# Side-chain substitutions in a minibinder against an excisionase family DNA binding protein

The target was a bacterial excisionase family DNA binding protein, with the sequence: MRSAPKPASVTIAELAEQWGCSDKTVRRLISSGQLPAYRVGKRLIRILQEDADSFARRIPSAKVVA

The starting design was an 85-residue minibinder: ENISKDEFLERFNEFVDLLAKKVAEDPSAASFFKDVLLLMADQLENSKLSKKEKKEVKKEIKKKLKKLKDKNAKKVAKKFLKEFN

Folding the sequences together gives this model.
């Protein structure tokens, strides 16, 4: 297809910017098991955009956006 | 992006009411609700609200949480407040 899907994953810093929060908050959600993430190599952590969106939908009022 | 003080408090208060109900029903949900409270607090700090407005919201947040009655919900609020400062 001509229209490629948007990048399916983001870094911790990118998600923090998306949500208007700190990297620490995103890392906490990962370590607590609330937000699925996967490692790329030894140090890079990525989060699937659909998992981030699914987490946001669990919050009442359906949005994390301010 | 640009949430008003009143909109933030309305969402926060609705979430706290749901927290009290769901944690009373299922204490294992406590960690999810604590993590979302911390996310909302962080969003407040990173918002475009004025410093004065942020202080007013923080005061109202603490007041709302201190009125919780369910023992498990009170535990969640206590853990949150330790990190919220």
């Amino acid at each position: 297809m001509r229209s490629a899907p948007k990048p399916a994953s983001v870094t911790i810093a990118e998600l923090a910017e998306q949500w208007g929060c700190s990297d620490k908050t995103v890392r906490r959600l990962i370590s607590s098991g609330q937000l699925p993430a996967y490692r790329v190599g030894k140090r890079l952590i990525r989060i699937l955009q659909e998992d981030a969106d699914s987490f946001a939908r669990r919050i009442p009022s359906a949005k994390v956006v301010a | 992006e640009n949430i008003s003080k009143d909109e933030f408090l309305e969402r926060f208060n609705e979430f706290v009411d749901l927290l009290a109900k769901k944690v009373a029903e299922d204490p294992s949900a406590a960690s999810f609700f604590k993590d979302v409270l911390l996310l909302m607090a962080d969003q407040l700090e990173n918002s475009k609200l004025s410093k004065k407005e942020k202080k007013e919201v923080k005061k109202e947040i603490k007041k709302k949480l201190k009125k919780l009655k369910d023992k498990n919900a009170k535990k969640v609020a206590k853990k949150f407040l330790k990190e919220f400062n």

The site on the target combined helical residues, including Trp19, Thr25, Arg28, Leu29, Ser32, Phe55 and Arg58, with loop residues at Gly20–Ser22, Gln34, Ile59–Ser61 and Lys63–Val65. All structures and binding effects described here were computed, and none was measured. Each round introduced substitutions into the best design so far, termed the baseline.

## 1. R11I and L38D

The R11I/L38D variant was predicted to bind the target worse than the starting design. It removed a positive charge from binder helix 1 and added a negative one to helix 2. Neither design could be placed reliably on the target, so contacts offered no explanation.

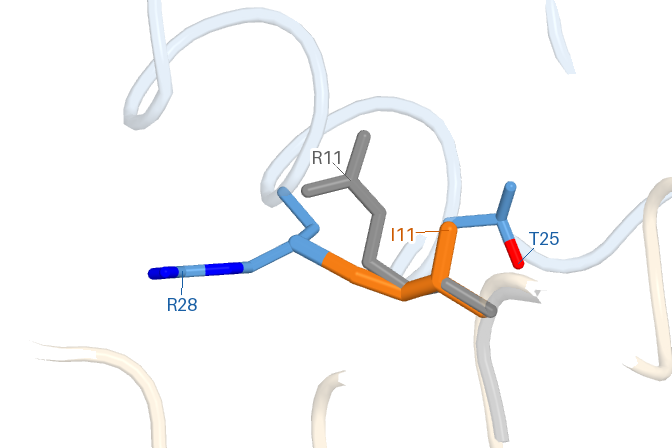
R11I near target Thr25 and Arg28, with the old binder overlaid on the new pose, the old side chain gray, the new one orange and target residues blue. The close-ups each come from a single predicted structure, whose polar contacts are dashed; the text goes by what most predictions agree on, which may be fewer bonds.

## 2. L39E

Once L39E was introduced, the design became a weaker binder in the model. A carboxylate may have been a poor replacement for hydrophobic surface on helix 2, but both poses were uncertain.

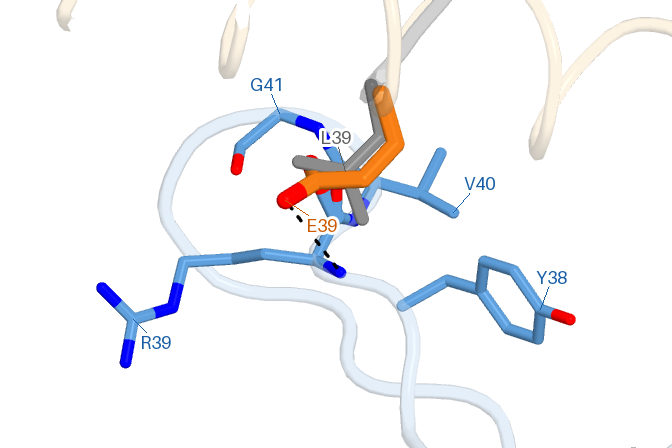
L39E near target Tyr38, Arg39, Val40 and Gly41, with the old binder overlaid on the new pose.

## 3. F32W

Computationally, the binder carrying F32W bound less favorably than the baseline. The substitution enlarged an aromatic side chain on helix 2, although no dependable pose showed whether size was responsible.

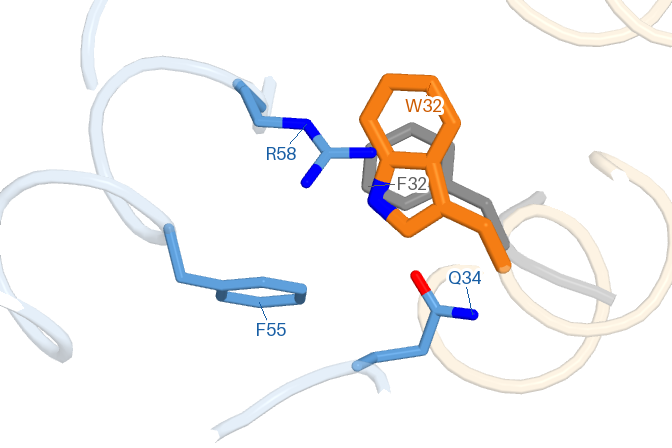
F32W beside target Gln34, Phe55 and Arg58.

## 4. E1D and E83A

With E1D and E83A, predicted binding stayed about level, and the baseline was retained. One substitution shortened the acidic side chain at the binder's N-terminus, and the other removed a charge from helix 4. The binding mode remained unresolved.

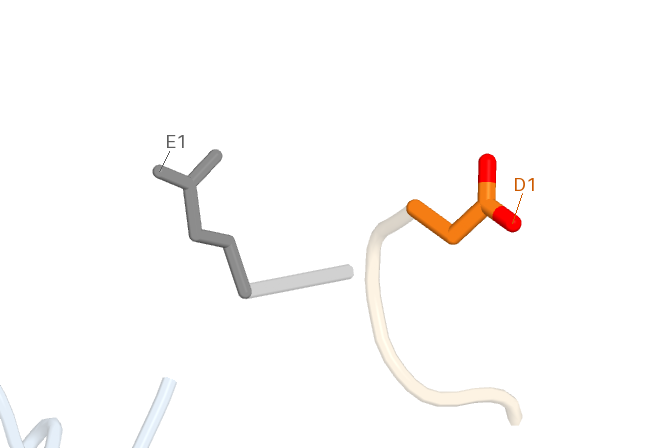
E1D, with the old binder overlaid on the new pose and no target residue near enough to draw.

## 5. R11V and F32W

Modeling suggested that R11V with F32W loosened binding. Tryptophan had already been unfavorable alone, so the loss could not be assigned to Val11, and there were no reliable contacts to interpret.

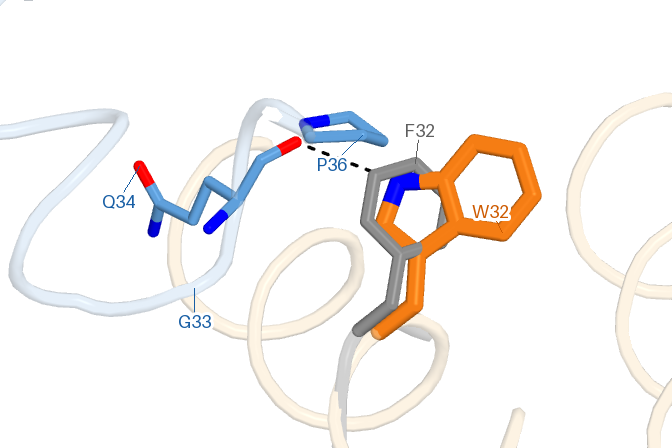
F32W near target Gly33, Gln34 and Pro36, with the old binder overlaid on the new pose.

## 6. L18A

The L18A variant was predicted to bind far better and became the baseline. For the first time the complex was well defined, with Ala18 of binder helix 1 resting against target Pro60. A methyl group plausibly let the helix approach the rigid proline ring where leucine had been too bulky.

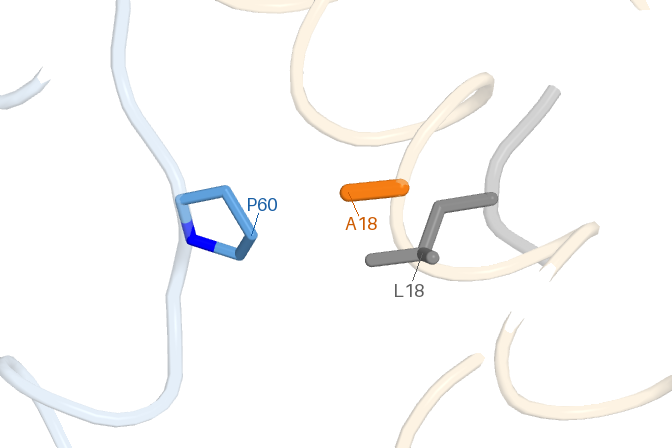
L18A beside target Pro60.

## 7. S31Q and D42T

Once S31Q and D42T were introduced, the design became a far weaker predicted binder. On baseline helix 2, Ser31 had hydrogen-bonded to target Gln34, while Asp42 had packed against target Cys21 and hydrogen-bonded to Ser22 and Thr25. The variant had no clear placement, and this round alone could not apportion the loss.

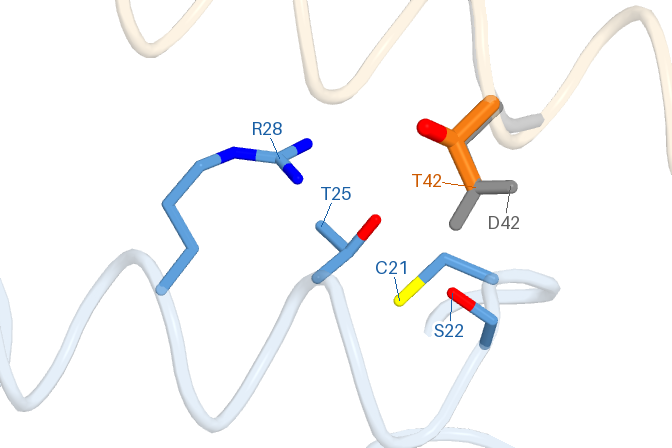
D42T near target Cys21, Ser22, Thr25 and Arg28, with the variant overlaid on the earlier pose.

## 8. D35H

Computationally, the binder carrying D35H bound comparably to the baseline, which was kept. Asp35 on helix 2 had packed against target Leu29 and Gln34 and hydrogen-bonded to Ser32 and Gln34. Histidine lost those bonds but lay against all three residues and Arg28, so broader packing may have compensated.

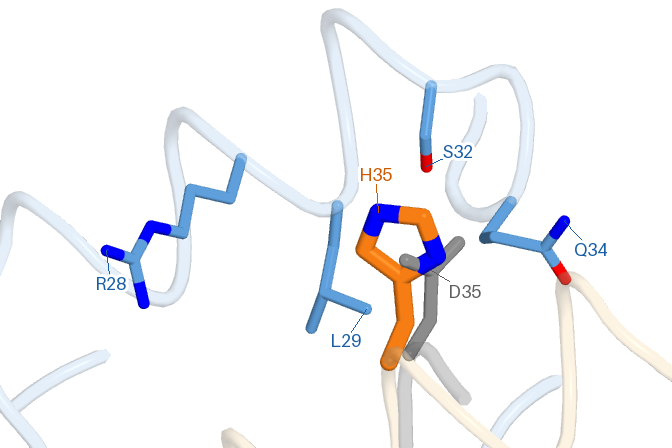
D35H among target Arg28, Leu29, Ser32 and Gln34.

## 9. D42T

With D42T alone, predicted binding dropped sharply. The defined pose disappeared, showing that this substitution sufficed for a loss like that in round 7. Binder Asp42 had hydrogen-bonded to the backbone of target Ser22 and the side chains of Ser22 and Thr25. Threonine, neutral and branched near the backbone, probably could not reproduce a network built around two carboxylate oxygens.

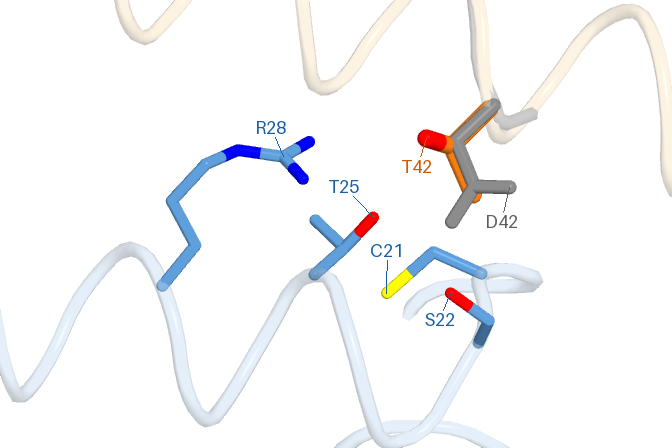
D42T beside target Cys21, Ser22, Thr25 and Arg28, with the variant superimposed on the earlier pose.

## 10. F32L and N46D

Modeling suggested that F32L with N46D greatly loosened binding. On helix 2, Phe32 had packed against target Gln34, Phe55, Arg58 and Ile59, whereas Asn46 had only grazed target Gly20–Ser22. The variant could not be positioned with confidence. Loss of the aromatic ring was a plausible cause, but the added charge could also have contributed.

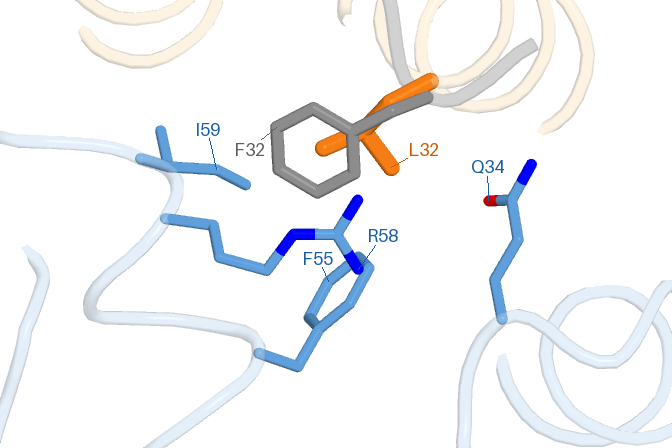
F32L among target Gln34, Phe55, Arg58 and Ile59.

## 11. F15T

The F15T variant was predicted to bind far better, and the substitution joined L18A in the baseline. Phe15 on helix 1 had packed against target Pro60, whereas threonine only brushed Ile59, Pro60 and Ser61. Elsewhere, binder Arg11 gained a hydrogen bond to the backbone of target Lys63, and binder Asp42 gained packing against target Ser22 and Thr25. Removing bulk appeared to let the wider interface settle more closely.

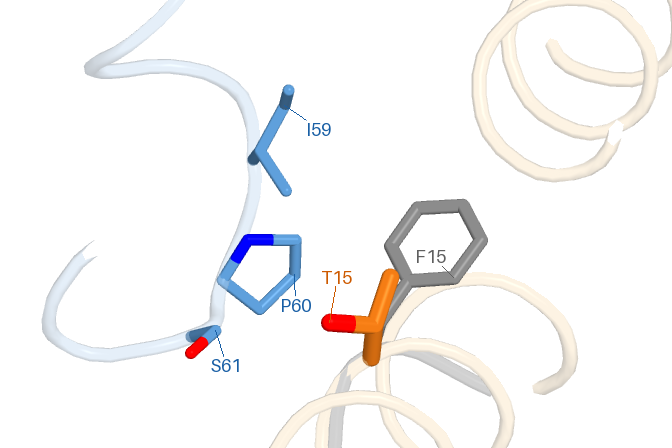
F15T beside target Ile59, Pro60 and Ser61.

## 12. L38K and D42T

Once L38K and D42T were introduced, the design became a much weaker binder in the model. No reliable pose remained. Leu38 on helix 2 had rested against target Arg28, which might repel a lysine, but disruption of the binder's Asp42 network could have explained the result by itself.

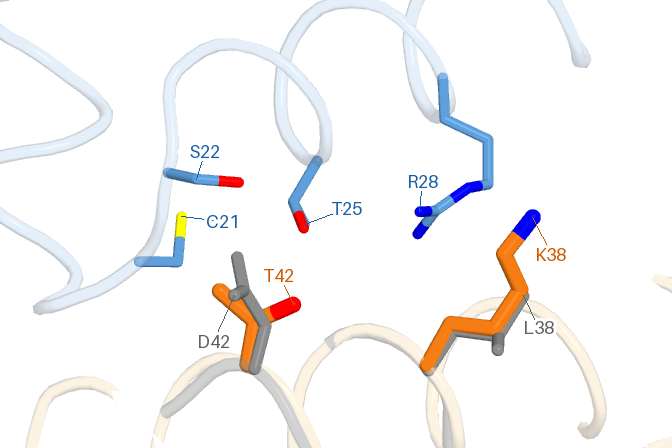
D42T and L38K near target Cys21, Ser22, Thr25 and Arg28, with the variant overlaid on the earlier pose.

## 13. K22Y and L38Y

Computationally, the binder carrying K22Y and L38Y bound less favorably than the baseline. Position 22 on helix 1 exchanged a marginal contact with target Arg58 for one with Pro60, while binder Tyr38 still packed against target Arg28. These modest differences did not explain the loss.

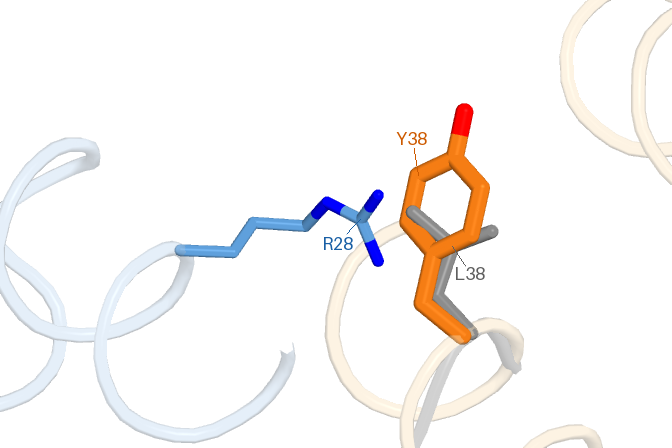
L38Y beside target Arg28.

## 14. L38H

With L38H, predicted binding dropped. Histidine still met target Arg28, but the surrounding contacts shifted. Binder Asp35 lost its hydrogen bond and packing with target Gln34, binder Leu39 exchanged target Phe55 for Trp19, and binder Lys34 approached the like-charged Arg28. These changes apparently outweighed a new hydrogen bond from binder Asn46 to the backbone of target Gly20.

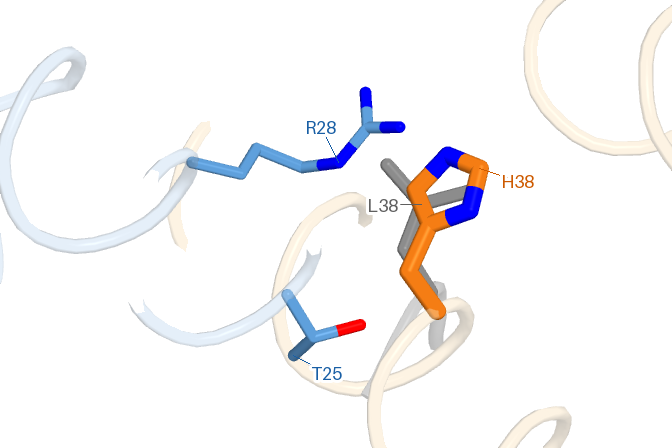
L38H beside target Thr25 and Arg28.

## 15. D35N and Q43M

The modeled complex suggested that D35N with Q43M greatly loosened binding. Binder Asn35 kept only the packing against target Leu29. On the same helix, Gln43 had hydrogen-bonded to the backbone of target Trp19 and contacted Val64, whereas methionine merely packed against Trp19. Binder Leu39 also lost contact with target Phe55. Since D35H had been tolerated, the missing charge at position 35 seemed an insufficient explanation, but neither substitution was tested alone.

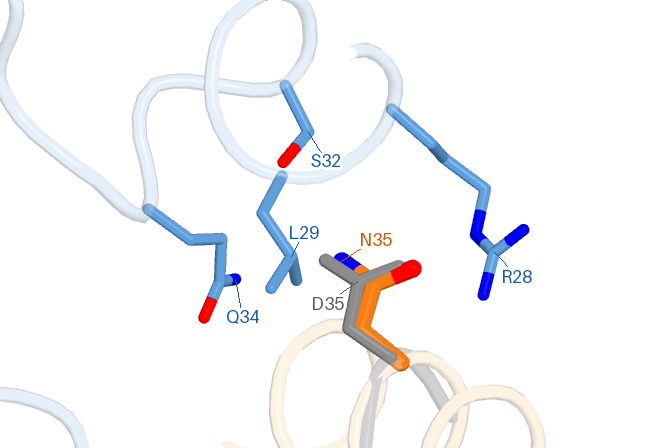
D35N among target Arg28, Leu29, Ser32 and Gln34.

## 16. S31Q and F32N

The S31Q/F32N variant was predicted to bind far worse. Binder Ser31 had hydrogen-bonded to target Gln34, and binder Phe32 had lain against target Gln34, Phe55 and Arg58. The variant's pose was uncertain. A small polar amide would probably replace the ring poorly, although its effect could not be separated from that of S31Q.

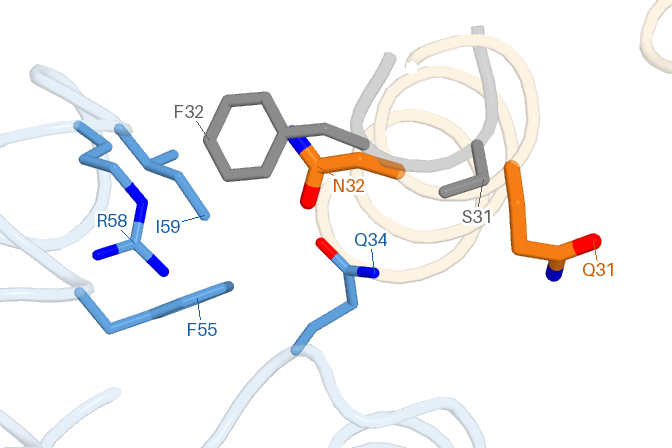
F32N and S31Q near target Gln34, Phe55, Arg58 and Ile59.

## 17. E1S and K22Q

Once E1S and K22Q were introduced, the design became a tighter predicted binder, and both were kept. Binder Glu1 and Lys22 had made only glancing contact with target Ala66 and Arg58, respectively, and neither replacement touched the target consistently. Removing a positive charge near Arg58 may have helped, but the contacts did not establish a cause.

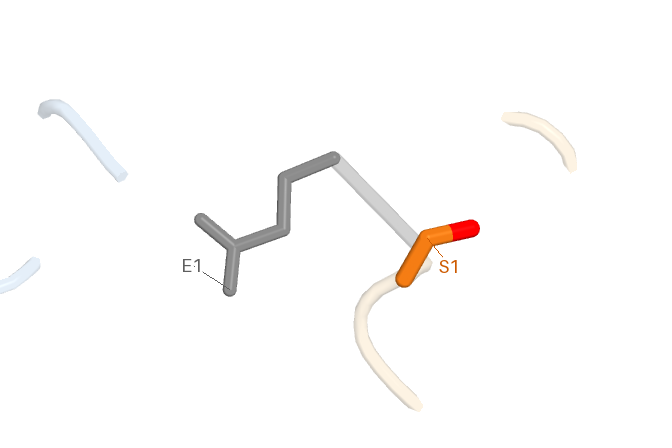
E1S, with the old binder overlaid on the new pose and no target residue near enough to draw.

## The resulting design and its interface

The best design carried E1S, F15T, L18A and K22Q, formed a confidently modeled interface and was predicted to bind far better than the start. Its sequence was: SNISKDEFLERFNETVDALAKQVAEDPSAASFFKDVLLLMADQLENSKLSKKEKKEVKKEIKKKLKKLKDKNAKKVAKKFLKEFN

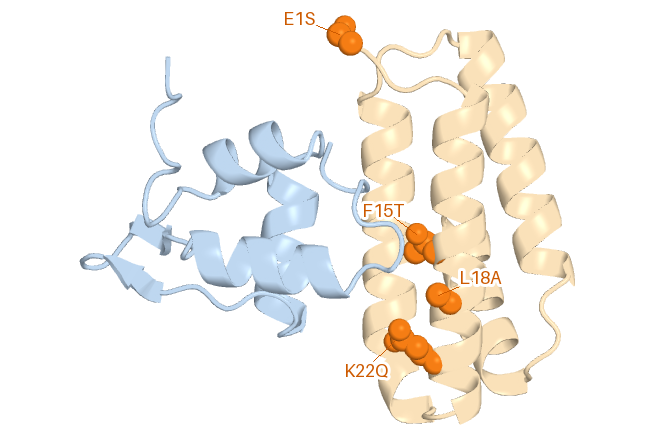
The final complex, with the target pale blue, the binder pale orange and side chains that differ from the start shown as orange spheres.

On binder helix 1, the predictions favored small side chains facing target Pro60, with alanine at 18 and threonine at 15 each giving a large gain over a bulkier residue. Binder Leu19 also packed against that proline, while Arg11 reached target Ser61 and the Lys63 backbone.

Helix 2 carried most of the interface. Its hydrophobic residues included Phe32 and Leu39 against target Phe55, Val36 against target Ile59, and Met40 against target Val64. Among its polar residues, Asp35 hydrogen-bonded to target Ser32 and Gln34, Gln43 bonded to the backbone of target Trp19 and Val64, and Asn46 lay against target Cys21. The clearest preference was for aspartate at 42, facing target Ser22 and Thr25, whereas position 35 also accepted histidine.

Single substitutions argued against threonine at 42 and histidine at 38 and, in the starting design, against glutamate at 39 and tryptophan at 32. The case for keeping Arg11, Ser31 and Gln43, and for avoiding smaller residues at 32, rested on paired substitutions and was less certain. Overall, the predictions favored a binder with little bulk at 15 and 18, phenylalanine at 32, leucines at 38 and 39, and an intact hydrogen-bond network around Asp42.